Computed sequence changes in an antibody Fv against an SRPBCC domain-containing protein from Bacillota

The target is an SRPBCC domain-containing protein from Bacillota, and the sequence studied may be one domain of it. Proteins of this superfamily typically fold around a deep, largely hydrophobic cavity. The binder is an antibody Fv, made of one heavy and one light variable domain. Every structure here is a computed model, and every outcome is a judgement drawn from such models and the confidence placed in their interfaces; nothing was measured, and whether any of these designs binds is unknown.

Target sequence: MYKDINLNIHYSSPEEIWHKINEVYKSMPYWAGNDNEVKWIGKDVDLWASVEPSGIQIAGIMPDYIWNEWYSSLRHKLTESLGYEIGEPEEGYAFKYWG

Starting binder sequence: VH: QVQLLESGGGLVQPGGSLRLSCAASGFTVSKSGMSWVRQAPGKGLEWVSGIIANGEYTYYADSVKGRFTISRDNSKNTLYLQMNSLRAEDTAVYYCARETYGPKKGEELAYWGQGTLVTVSS VL: QSVLTQPPSASGTPGQRVTISCSGSSSNIGISSVSWYQQLPGTAPKLLIYKNNRRPSGVPDRFSGSKSGTSASLAISGLQSEDEADYYCSAFDFSLGSYVFGGGTKLTVL

Predicted structure:
Amino acid sequence: MYKDINLNIHYSSPEEIWHKINEVYKSMPYWAGNDNEVKWIGKDVDLWASVEPSGIQIAGIMPDYIWNEWYSSLRHKLTESLGYEIGEPEEGYAFKYWG
Amino acid sequence: QVQLLESGGGLVQPGGSLRLSCAASGFTVSKSGMSWVRQAPGKGLEWVSGIIANGEYTYYADSVKGRFTISRDNSKNTLYLQMNSLRAEDTAVYYCARETYGPKKGEELAYWGQGTLVTVSS
Amino acid sequence: QSVLTQPPSASGTPGQRVTISCSGSSSNIGISSVSWYQQLPGTAPKLLIYKNNRRPSGVPDRFSGSKSGTSASLAISGLQSEDEADYYCSAFDFSLGSYVFGGGTKLTVL
């Protein structure tokens, strides 16, 4: 099951915001990344992150039943860590921390 | 079916202005990421400008920042490129394109118009 | 000078496998998805590969993409005469705040 979402986090966000994002990334189930790569790997799970002008992107393969919980957890952790509601810009979630 | 039709190209003097239009059908411009891409005669492709789907952010190549403005008119389902202070090096075919990076059942593919020629010459 | 570096040309015979490289940096390919575009003579570009390795509907599976570090590659297996075209890689560059293209590769089928 291919997944492809963008979140309302702008590429020009300040360094301290990126530190918080990276800590959330590492806390998510299936974390398999390193200093150079943001990725989550497991049985039938292969996700990565990309920096795009329409927001940071999470993309790859994950079964729907794992995704529903994993993505909800990601949004919640990012919302708490960054201090504003995180979601898809297309659904009305505004960007914050423009550079 | 998705169609993109560029118009507004032509001959213009250096320092002049021109507005390109991209009329869209088969989808809603105000809900899609859109771009302008240009190609000088005999040369490669160059990204000029883009607007993300929710319209909150626009981006520009350094070569056009401060001179070009991307915008859209939801009532006409049309994307625009306002080009001011034109230079000879802006001479190119200008393409309108739809970008598809969102999640989707039945994935949307990027669509390109046929292009409109802008010639900047004395 | 293109921000992304491609060989200016490539060639092969029908049935061969050819690859086209795209070299970038940590500010573009290193952190952003790669797309590839095909431009047949006298036509607008068409999306060939997106999200590093995905094919849009209608693109044959003999076209494949990959990315490693700050470089990307397009592979065409079972080369056919209709594959003769210009090929461009593209990615977002956060330092420039814009998408960038490679210089293009002219593929000739011999």
């Amino acid at each position: 099951m291919y997944k492809d979402i963008n979140l309302n986090i702008h590429y020009s966000s300040p360094e301290e915001i990126w530190h918080k994002i990276n800590e959330v990334y590492k806390s998510m189930p299936y974390w398999a990344g390193n200093d150079n790569e943001v990725k989550w790997i497991g049985k039938d799970v292969d996700l990565w992150a990309s920096v795009e002008p329409s927001g940071i992107q999470i993309a790859g393969i994950m079964p729907d039943y794992i995704w529903n919980e994993w993505y909800s957890s990601l949004r919640h952790k990012l919302t708490e860590s960054l201090g504003y509601e995180i979601g898809e810009p297309e659904e009305g979630y505004a960007f914050k921390y423009w550079g | 079916q998705v169609q993109l039709l560029e118009s507004g190209g032509g001959l213009v003097q250096p320092g002049g202005s021109l507005r390109l239009s991209c009329a869209a059908s088969g989808f809603t411009v105000s809900k899609s990421g859109m771009s302008w891409v240009r190609q000088a005669p005999g040369k490669g492709l160059e990204w000029v400008s883009g607007i993300i789907a929710n319209g909150e952010y626009t981006y520009y190549a350094d070569s056009v920042k401060g001179r070009f403005t991307i915008s859209r008119d939801n009532s006409k389902n049309t994307l625009y490129l306002q080009m001011n202070s034109l230079r000879a090096e802006d001479t190119a075919v200008y393409y309108c394109a739809r970008e598809t990076y969102g999640p989707k059942k039945g994935e949307e593919l990027a669509y390109w118009g046929q292009g409109t020629l802008v010639t900047v010459s004395s | 000078q293109s921000v992304l570096t491609q060989p200016p040309s490539a060639s092969g015979t029908p049935g061969q496998r050819v690859t086209i490289s795209c070299s970038g940096s940590s500010s573009n390919i290193g952190i952003s998805s790669v797309s590839w575009y095909q431009q047949l003579p006298g036509t607008a570009p068409k999306l060939l590969i997106y999200k590093n390795n995905r094919r849009p509907s209608g693109v044959p599976d003999r076209f494949s993409g990959s990315k490693s570090g700050t470089s990307a590659s397009l592979a065409i297996s079972g080369l056919q005469s209709e594959d003769e075209a210009d090929y461009y890689c593209s990615a977002f560059d956060f330092s420039l705040g814009s998408y960038v293209f490679g210089g293009g590769t002219k593929l000739t089928v011999l």

Residues are numbered sequentially along each chain, so antibody positions do not follow a standard antibody scheme. The site combines strand residues of the target, among them Tyr2, Asp4, Asn6 and the run from Trp48 to Glu52, with loop residues around Tyr11, Pro53, Pro89 and Phe95. It is rich in aromatic rings and prolines, with acidic residues at Asp4, Glu52, Glu88 and Glu90.

In the starting model, the second heavy-chain loop covers much of the loop surface. Heavy Ile52 lies against target Ser54 and Phe95, heavy Asn54 against Pro89, and heavy Tyr59 against Pro53. Heavy Tyr57 touches His10, Tyr11 and Trp98 and hydrogen-bonds to Tyr11. On the light chain, Ile31, Ser32 and Ser33 in the first loop run along target residues 50 to 52, Lys51 forms a salt bridge with Asp4, and Arg54 covers Tyr2. In the third loop, Phe92 and Phe94 meet Tyr11, while Tyr99 contacts Pro53 and hydrogen-bonds to Glu52. This binder is the first current lead.

The first variant carries heavy tyrosine 101 to leucine and light arginine 54 to histidine; target binding is predicted to be diminished, and the current lead stays. Heavy Tyr101, in the third heavy loop, has no steady target contact beforehand, and Leu101 only grazes Asn6 and Glu52. Light Arg54, in the second light loop, covers target Tyr2, whereas His54 makes only slight contact with it. The shorter histidine probably covers that ring less well, but the two changes are not separated.

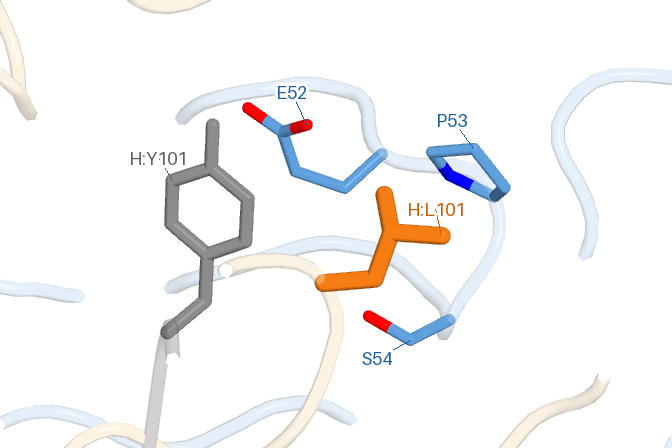
Heavy tyrosine 101 to leucine, with the old side chain in gray, the new one in orange and target residues Glu52, Pro53 and Ser54 in blue. Here and below, any dashes link polar atoms that lie close in one sampled model; the description keeps to bonds found in a majority of the models.

The next variant has heavy tyrosine 57 to glutamine, and is probably much looser than the current lead, which is kept. Tyr57 sits in the second heavy loop, where its ring meets target His10, Tyr11 and Trp98 and it hydrogen-bonds to Tyr11. With Gln57 the model offers no trustworthy placement of the interface. Glutamine is polar but has no aromatic ring, which likely suits this cluster of rings poorly.

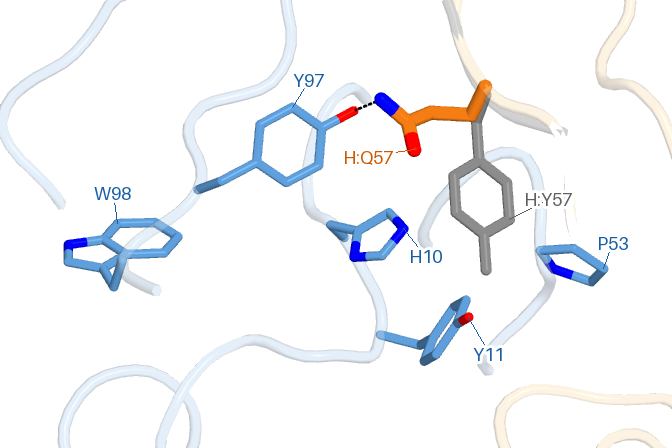
Heavy tyrosine 57 to glutamine, shown with target residues His10, Tyr11, Pro53, Tyr97 and Trp98.

Applied to the same lead, heavy tyrosine 57 to threonine together with light serine 32 to proline is predicted to be strongly detrimental to binding the target, and is not carried forward. Threonine is far smaller than tyrosine and has no ring for His10, Tyr11 and Trp98. Light Ser32, in the first light loop, uses its side chain to hydrogen-bond to the backbone of target Val51, and also bonds to Glu52; proline has no hydroxyl to do the same. Neither new residue is placed with confidence, and the pair leaves their shares of the loss unresolved.

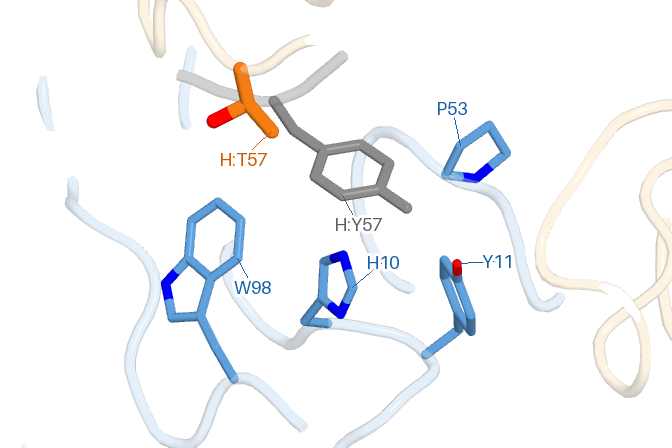
Heavy tyrosine 57 to threonine, laid onto the earlier design's pose, with target residues His10, Tyr11, Pro53 and Trp98.

Under heavy glycine 102 to leucine and light tyrosine 99 to aspartate, the interface with the target is expected to become much weaker, so the current lead is unchanged. Heavy Gly102 lies in the third heavy loop without a steady contact, and Leu102 merely skims Asp4. Light Tyr99, in the third light loop, rests on target Pro53 and hydrogen-bonds to Glu52; Asp99 loses that bond and keeps only a trace of contact with Pro53. A backbone hydrogen bond from light Ser33 to Ser50 also goes. Aspartate brings a negative charge near the acidic Glu52, a plausible part of the problem, though the leucine may contribute.

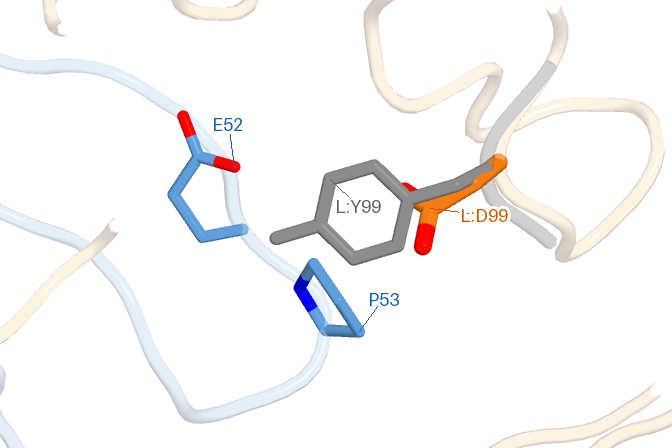
Light tyrosine 99 to aspartate, shown with target residues Glu52 and Pro53.

Carrying light glycine 97 to methionine, the binder is predicted to attach to the target far less firmly, and the change is dropped. Gly97 is in the third light loop, where it only brushes target Tyr11. The pose with Met97 cannot be trusted, so the contacts do not show what fails. One inference is that a long side chain crowds a spot where glycine had none.

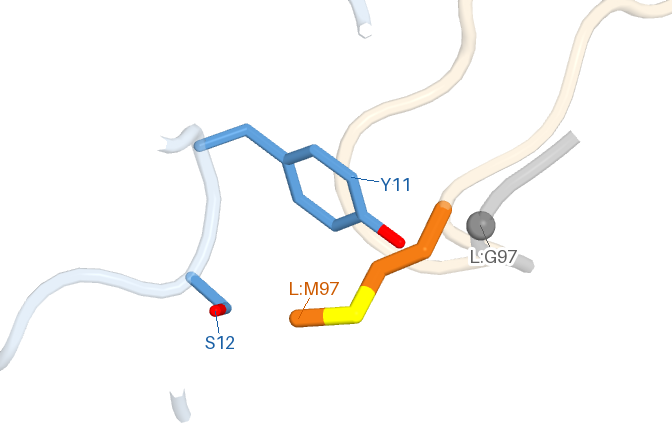
Light glycine 97 to methionine, laid onto the earlier design's pose, with target residues Tyr11 and Ser12.

In the following variant, light tyrosine 99 changes to serine; target binding is predicted to be diminished, and the current lead remains. This change tests position 99 alone. Ser99 has no steady contact with the target, so both the coverage of Pro53 and the hydrogen bond to Glu52 disappear, along with the backbone hydrogen bond from light Ser33 to Ser50. Serine is probably just too small to replace the tyrosine ring.

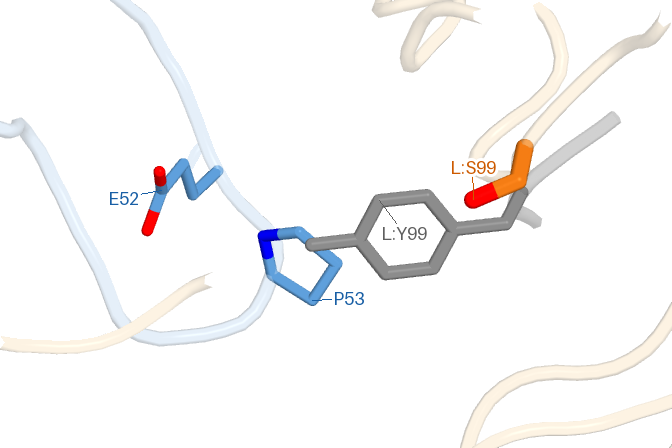
Light tyrosine 99 to serine, shown with target residues Glu52 and Pro53.

A variant with light phenylalanine 92 to methionine is probably much looser than the current lead, which again stands. Phe92 is in the third light loop, its ring set against target Tyr11 and Pro53. Methionine is also hydrophobic but not aromatic, and the model no longer settles on a believable arrangement. That suggests greasiness alone is not enough here.

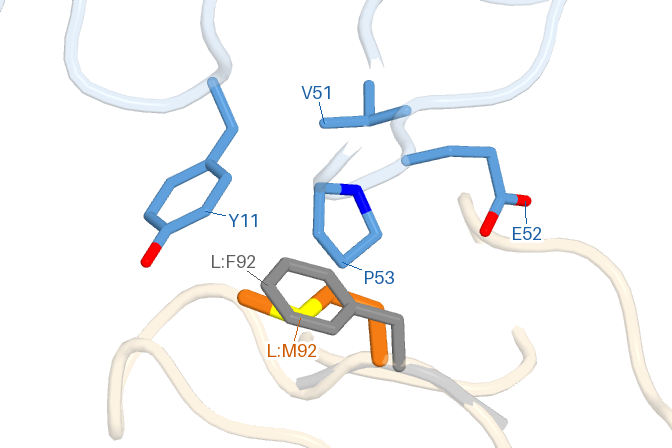
Light phenylalanine 92 to methionine, shown with target residues Tyr11, Val51, Glu52 and Pro53.

Heavy tyrosine 57 to proline combined with light glycine 97 to glutamate is predicted to be detrimental to binding the target, and neither change is kept. Pro57 still touches target Trp98 but gives up His10, Tyr11 and the hydrogen bond to Tyr11. Glu97 gains contact with Tyr11, and heavy Glu107 newly reaches Pro53 and Ser54. Against that, heavy Asn54 leaves Pro89 and light Ser33 loses its backbone bond to Ser50. The small proline ring probably cannot cover what tyrosine did, though the glutamate's effect is not isolated.

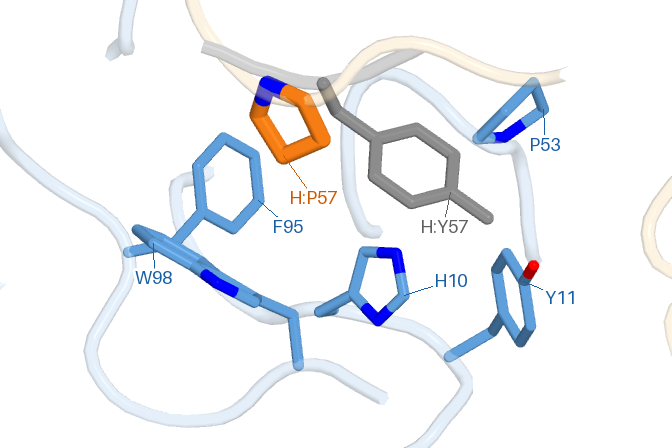
Heavy tyrosine 57 to proline, shown with target residues His10, Tyr11, Pro53, Phe95 and Trp98.

With heavy glutamate 56 to aspartate and heavy tyrosine 59 to phenylalanine, the interface with the target is expected to become much weaker, and the current lead is retained. Both positions are in the second heavy loop. Glu56 has only light contact with target Ala94, Phe95 and Trp98, and Tyr59 rests on Pro53. The changes are conservative: one shortens an acid, the other removes a hydroxyl. The earlier contacts do not explain so large a loss, and the new pose is too uncertain to help.

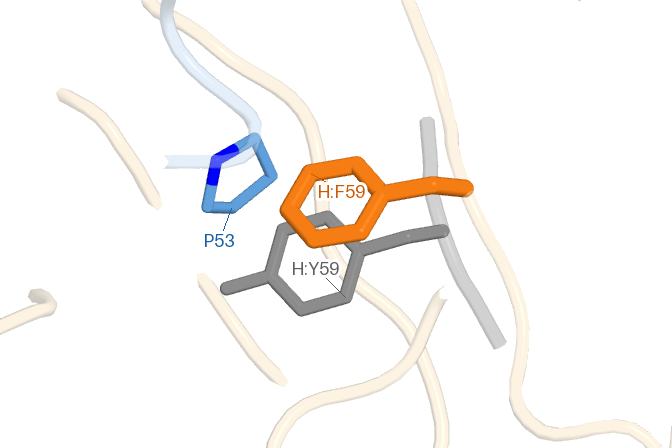
Heavy tyrosine 59 to phenylalanine, shown with target residue Pro53.

Carrying heavy tyrosine 57 to glutamine and heavy tyrosine 59 to aspartate, the binder is predicted to attach to the target far less firmly, so the lead does not change. Two aromatic residues are replaced by polar ones, removing the rings that faced His10, Tyr11 and Trp98 on one side and Pro53 on the other. No dependable pose results. Since glutamine 57 alone already gives a large predicted loss, the added cost of Asp59 cannot be read out.

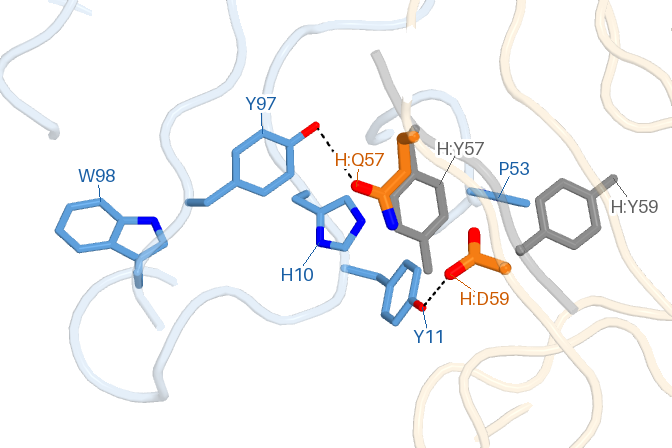
Heavy tyrosine 57 to glutamine and heavy tyrosine 59 to aspartate, shown with target residues His10, Tyr11, Pro53, Tyr97 and Trp98.

Another variant takes heavy tyrosine 57 to aspartate by itself; target binding is predicted to be greatly diminished, and the current lead holds. Aspartate is small and charged where tyrosine offered a broad ring to His10, Tyr11 and Trp98. The model again finds no convincing interface, in keeping with a position that needs aromatic cover.

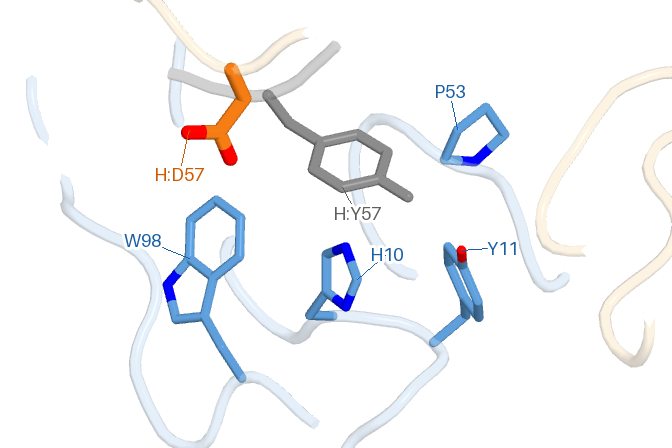
Heavy tyrosine 57 to aspartate, laid onto the earlier design's pose, with target residues His10, Tyr11, Pro53 and Trp98.

The variant with heavy proline 103 to valine and light glycine 97 to tyrosine is probably much looser than the current lead, which carries on. Heavy Pro103, in the third heavy loop, has no steady target contact to lose. Light Gly97 only brushes Tyr11, and a tyrosine there might have been thought to stack on that ring, yet no reliable pose emerges. Bulk at position 97 is a possible cause, but the valine cannot be excluded.

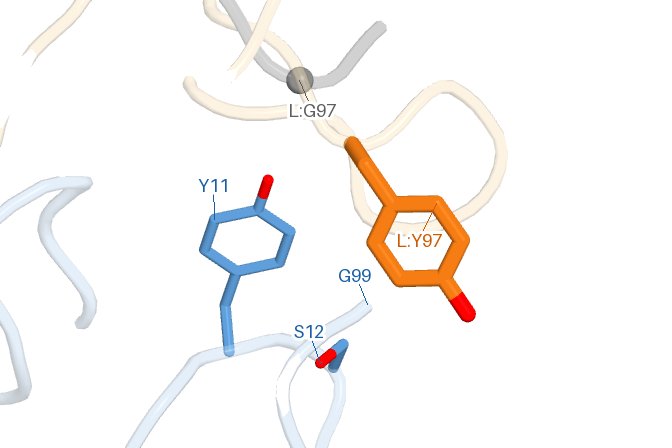
Light glycine 97 to tyrosine, shown with target residues Tyr11, Ser12 and Gly99.

Applied to this binder, heavy asparagine 54 to tyrosine with light phenylalanine 94 to valine is predicted to be highly beneficial for binding the target, and the variant becomes the current lead. Heavy Asn54, in the second heavy loop, touches only Pro89; Tyr54 covers both Pro89 and Glu90, probably because its side chain is larger. In the third light loop, Phe94 lies on Tyr11, whereas the smaller Val94 rests on Val51. The gain comes despite two lost hydrogen bonds, from light Ser33 to Ser50 and from light Tyr99 to Glu52. How the benefit divides between the two changes is unknown.

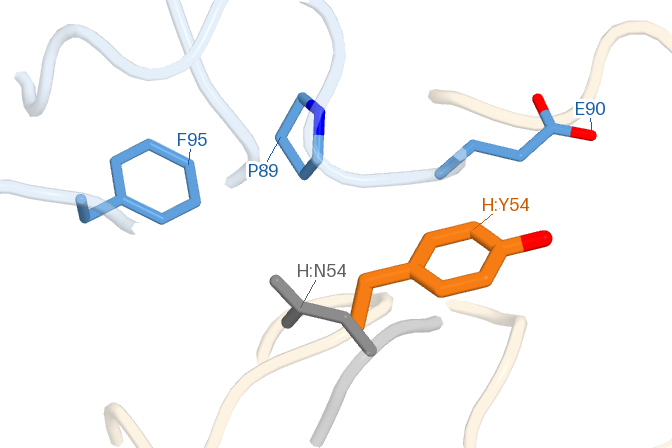
Heavy asparagine 54 to tyrosine, shown with target residues Pro89, Glu90 and Phe95.

Under light isoleucine 31 to leucine, made on this new lead, the interface with the target is expected to become stronger, and the change is carried forward. Position 31, in the first light loop, pairs backbone to backbone with target Val51, and that hydrogen bond survives. Leu31 adds side-chain contact with Val51. The two residues are equal in size and differ only in branching, so the gain probably reflects a better hydrophobic fit.

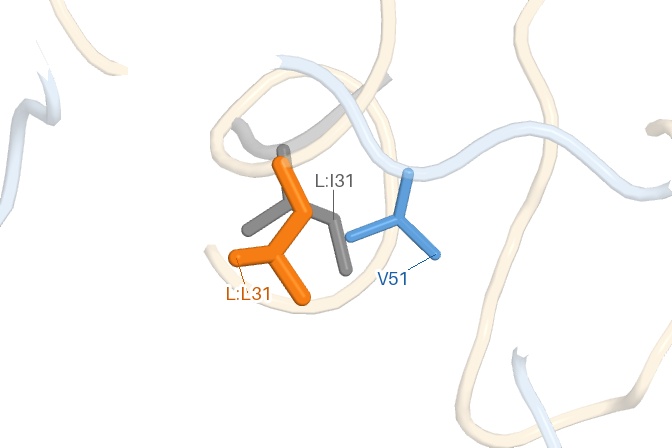
Light isoleucine 31 to leucine, shown with target residue Val51.

Carrying heavy isoleucine 52 to glutamate and light glycine 97 to aspartate, the binder is predicted to attach to the target far less firmly, and the current lead stays. Ile52, in the second heavy loop, sits on target Pro53, Ser54 and Phe95; Glu52 makes only glancing contacts there. The backbone hydrogen bond from heavy Ala53 to Ser54 is lost, as is heavy Tyr57's contact with Tyr97, while light Val94 shifts from Val51 to Tyr11. Asp97 does gain contact and a hydrogen bond with Tyr11, without rescuing the pair. A charged side chain is likely a poor substitute for isoleucine on this largely hydrophobic patch.

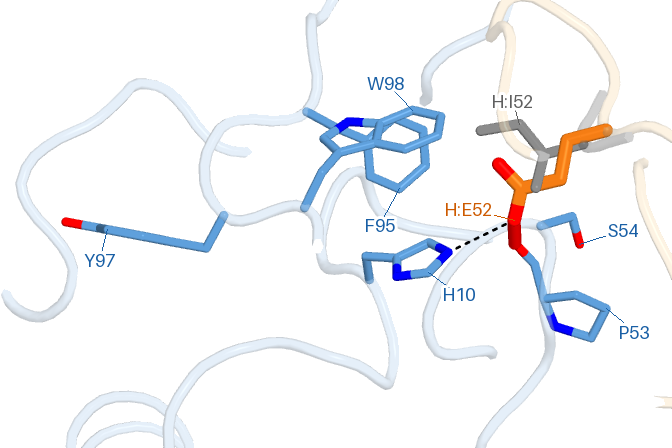
Heavy isoleucine 52 to glutamate, shown with target residues His10, Pro53, Ser54, Phe95, Tyr97 and Trp98.

Next, heavy alanine 110 changes to glycine; target binding is predicted to be preserved, and with nothing gained the lead is unchanged. Position 110 lies in the third heavy loop, without steady target contact before or after. Removing one methyl group away from the interface would be expected to matter little.

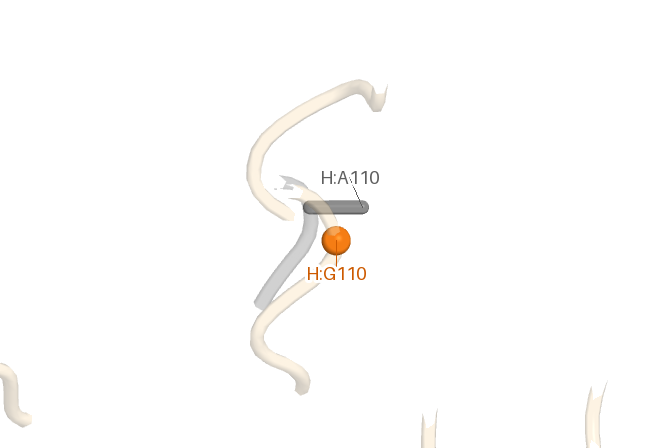
Heavy alanine 110 to glycine, with no target residue close enough to be drawn.

A variant with heavy tyrosine 59 to phenylalanine and heavy lysine 105 to leucine is probably looser than the current lead, and is set aside. Phe59 still rests on target Pro53. In the third heavy loop, Lys105 grazes Glu90, while Leu105 grazes Asp4 instead. Neighboring heavy Lys104 gains a salt bridge with Glu90, which evidently does not compensate in the prediction. Losing a positive charge near acidic residues may contribute, but the two changes are not separated.

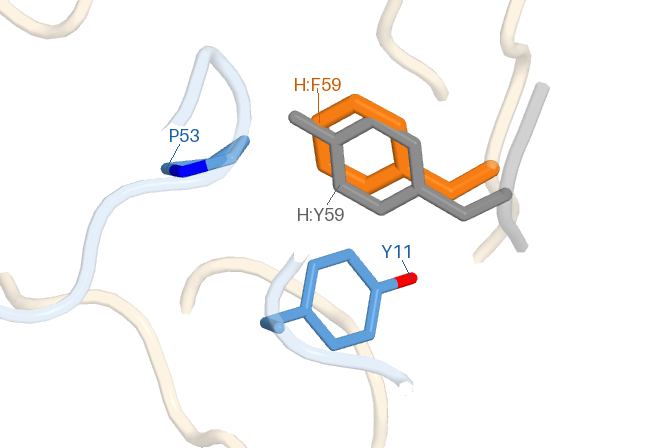
Heavy tyrosine 59 to phenylalanine, shown with target residues Tyr11 and Pro53.

Light phenylalanine 92 to tyrosine is predicted to be strongly detrimental to binding the target, and the current lead is kept. Tyr92 retains contact with target Tyr11 and Pro53 and even adds a hydrogen bond to Tyr11. Elsewhere, heavy Tyr57 loses both its contact and its hydrogen bond with Tyr11, and heavy Ala53 loses its backbone bond to Ser54. The added hydroxyl may disturb a closely shared spot, a cost that the new bond does not repay.

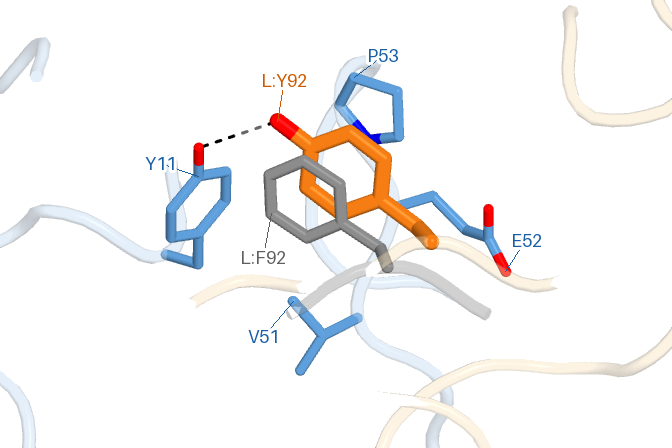
Light phenylalanine 92 to tyrosine, shown with target residues Tyr11, Val51, Glu52 and Pro53.

The best design overall is therefore the lead carrying heavy asparagine 54 to tyrosine, light phenylalanine 94 to valine and light isoleucine 31 to leucine. It is predicted to bind far better than the starting binder, with a confidently modelled interface.

Final binder sequence: VH: QVQLLESGGGLVQPGGSLRLSCAASGFTVSKSGMSWVRQAPGKGLEWVSGIIAYGEYTYYADSVKGRFTISRDNSKNTLYLQMNSLRAEDTAVYYCARETYGPKKGEELAYWGQGTLVTVSS VL: QSVLTQPPSASGTPGQRVTISCSGSSSNIGLSSVSWYQQLPGTAPKLLIYKNNRRPSGVPDRFSGSKSGTSASLAISGLQSEDEADYYCSAFDVSLGSYVFGGGTKLTVL

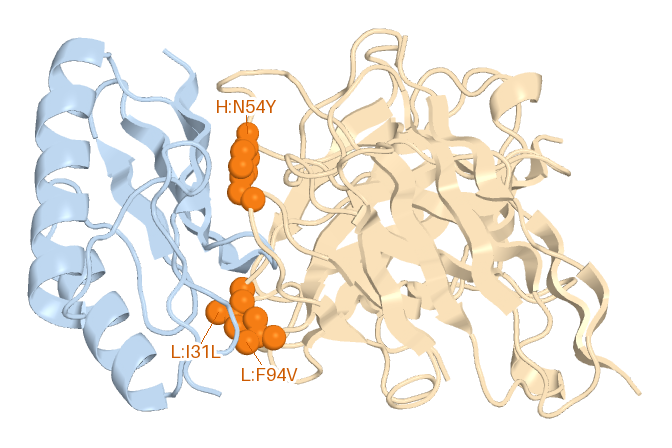
The whole final complex, with the target in pale blue, the binder in pale orange and the side chains that differ from the start as orange spheres.

Taken together, the predictions favor a binder that lays aromatic and hydrophobic side chains over the target's rings and prolines. Heavy position 57 is the clearest case: tyrosine is favored against His10, Tyr11 and the nearby Tyr97 or Trp98, and glutamine and aspartate each fail alone, while threonine and proline fail in combination. Light position 92 favors phenylalanine specifically, since neither a flexible hydrophobic residue nor a tyrosine serves. Light position 99 favors a tyrosine ring on Pro53; its hydrogen bond to Glu52 seems less essential, because the final model lacks it.

Heavy position 52 appears to want a hydrophobic residue, and heavy position 54 a large aromatic one near Pro89 and Glu90, though both lessons come from paired changes. Light position 31 favors leucine against Val51, and valine at light position 94 is compatible with the best design. Heavy Tyr59 is best left alone for now, as its replacements fare poorly but never in isolation.

Charge has its place at the edges: in the final model, light Lys51 pairs with Asp4 and heavy Lys104 with Glu88. The predictions advise against putting acidic groups on the hydrophobic patch or beside Glu52, and against filling light position 97, where glycine is favored over every replacement tried, although only methionine was tested alone. They also caution against counting hydrogen bonds: a new one can accompany a weaker predicted interface, and a stronger one can emerge after some are lost.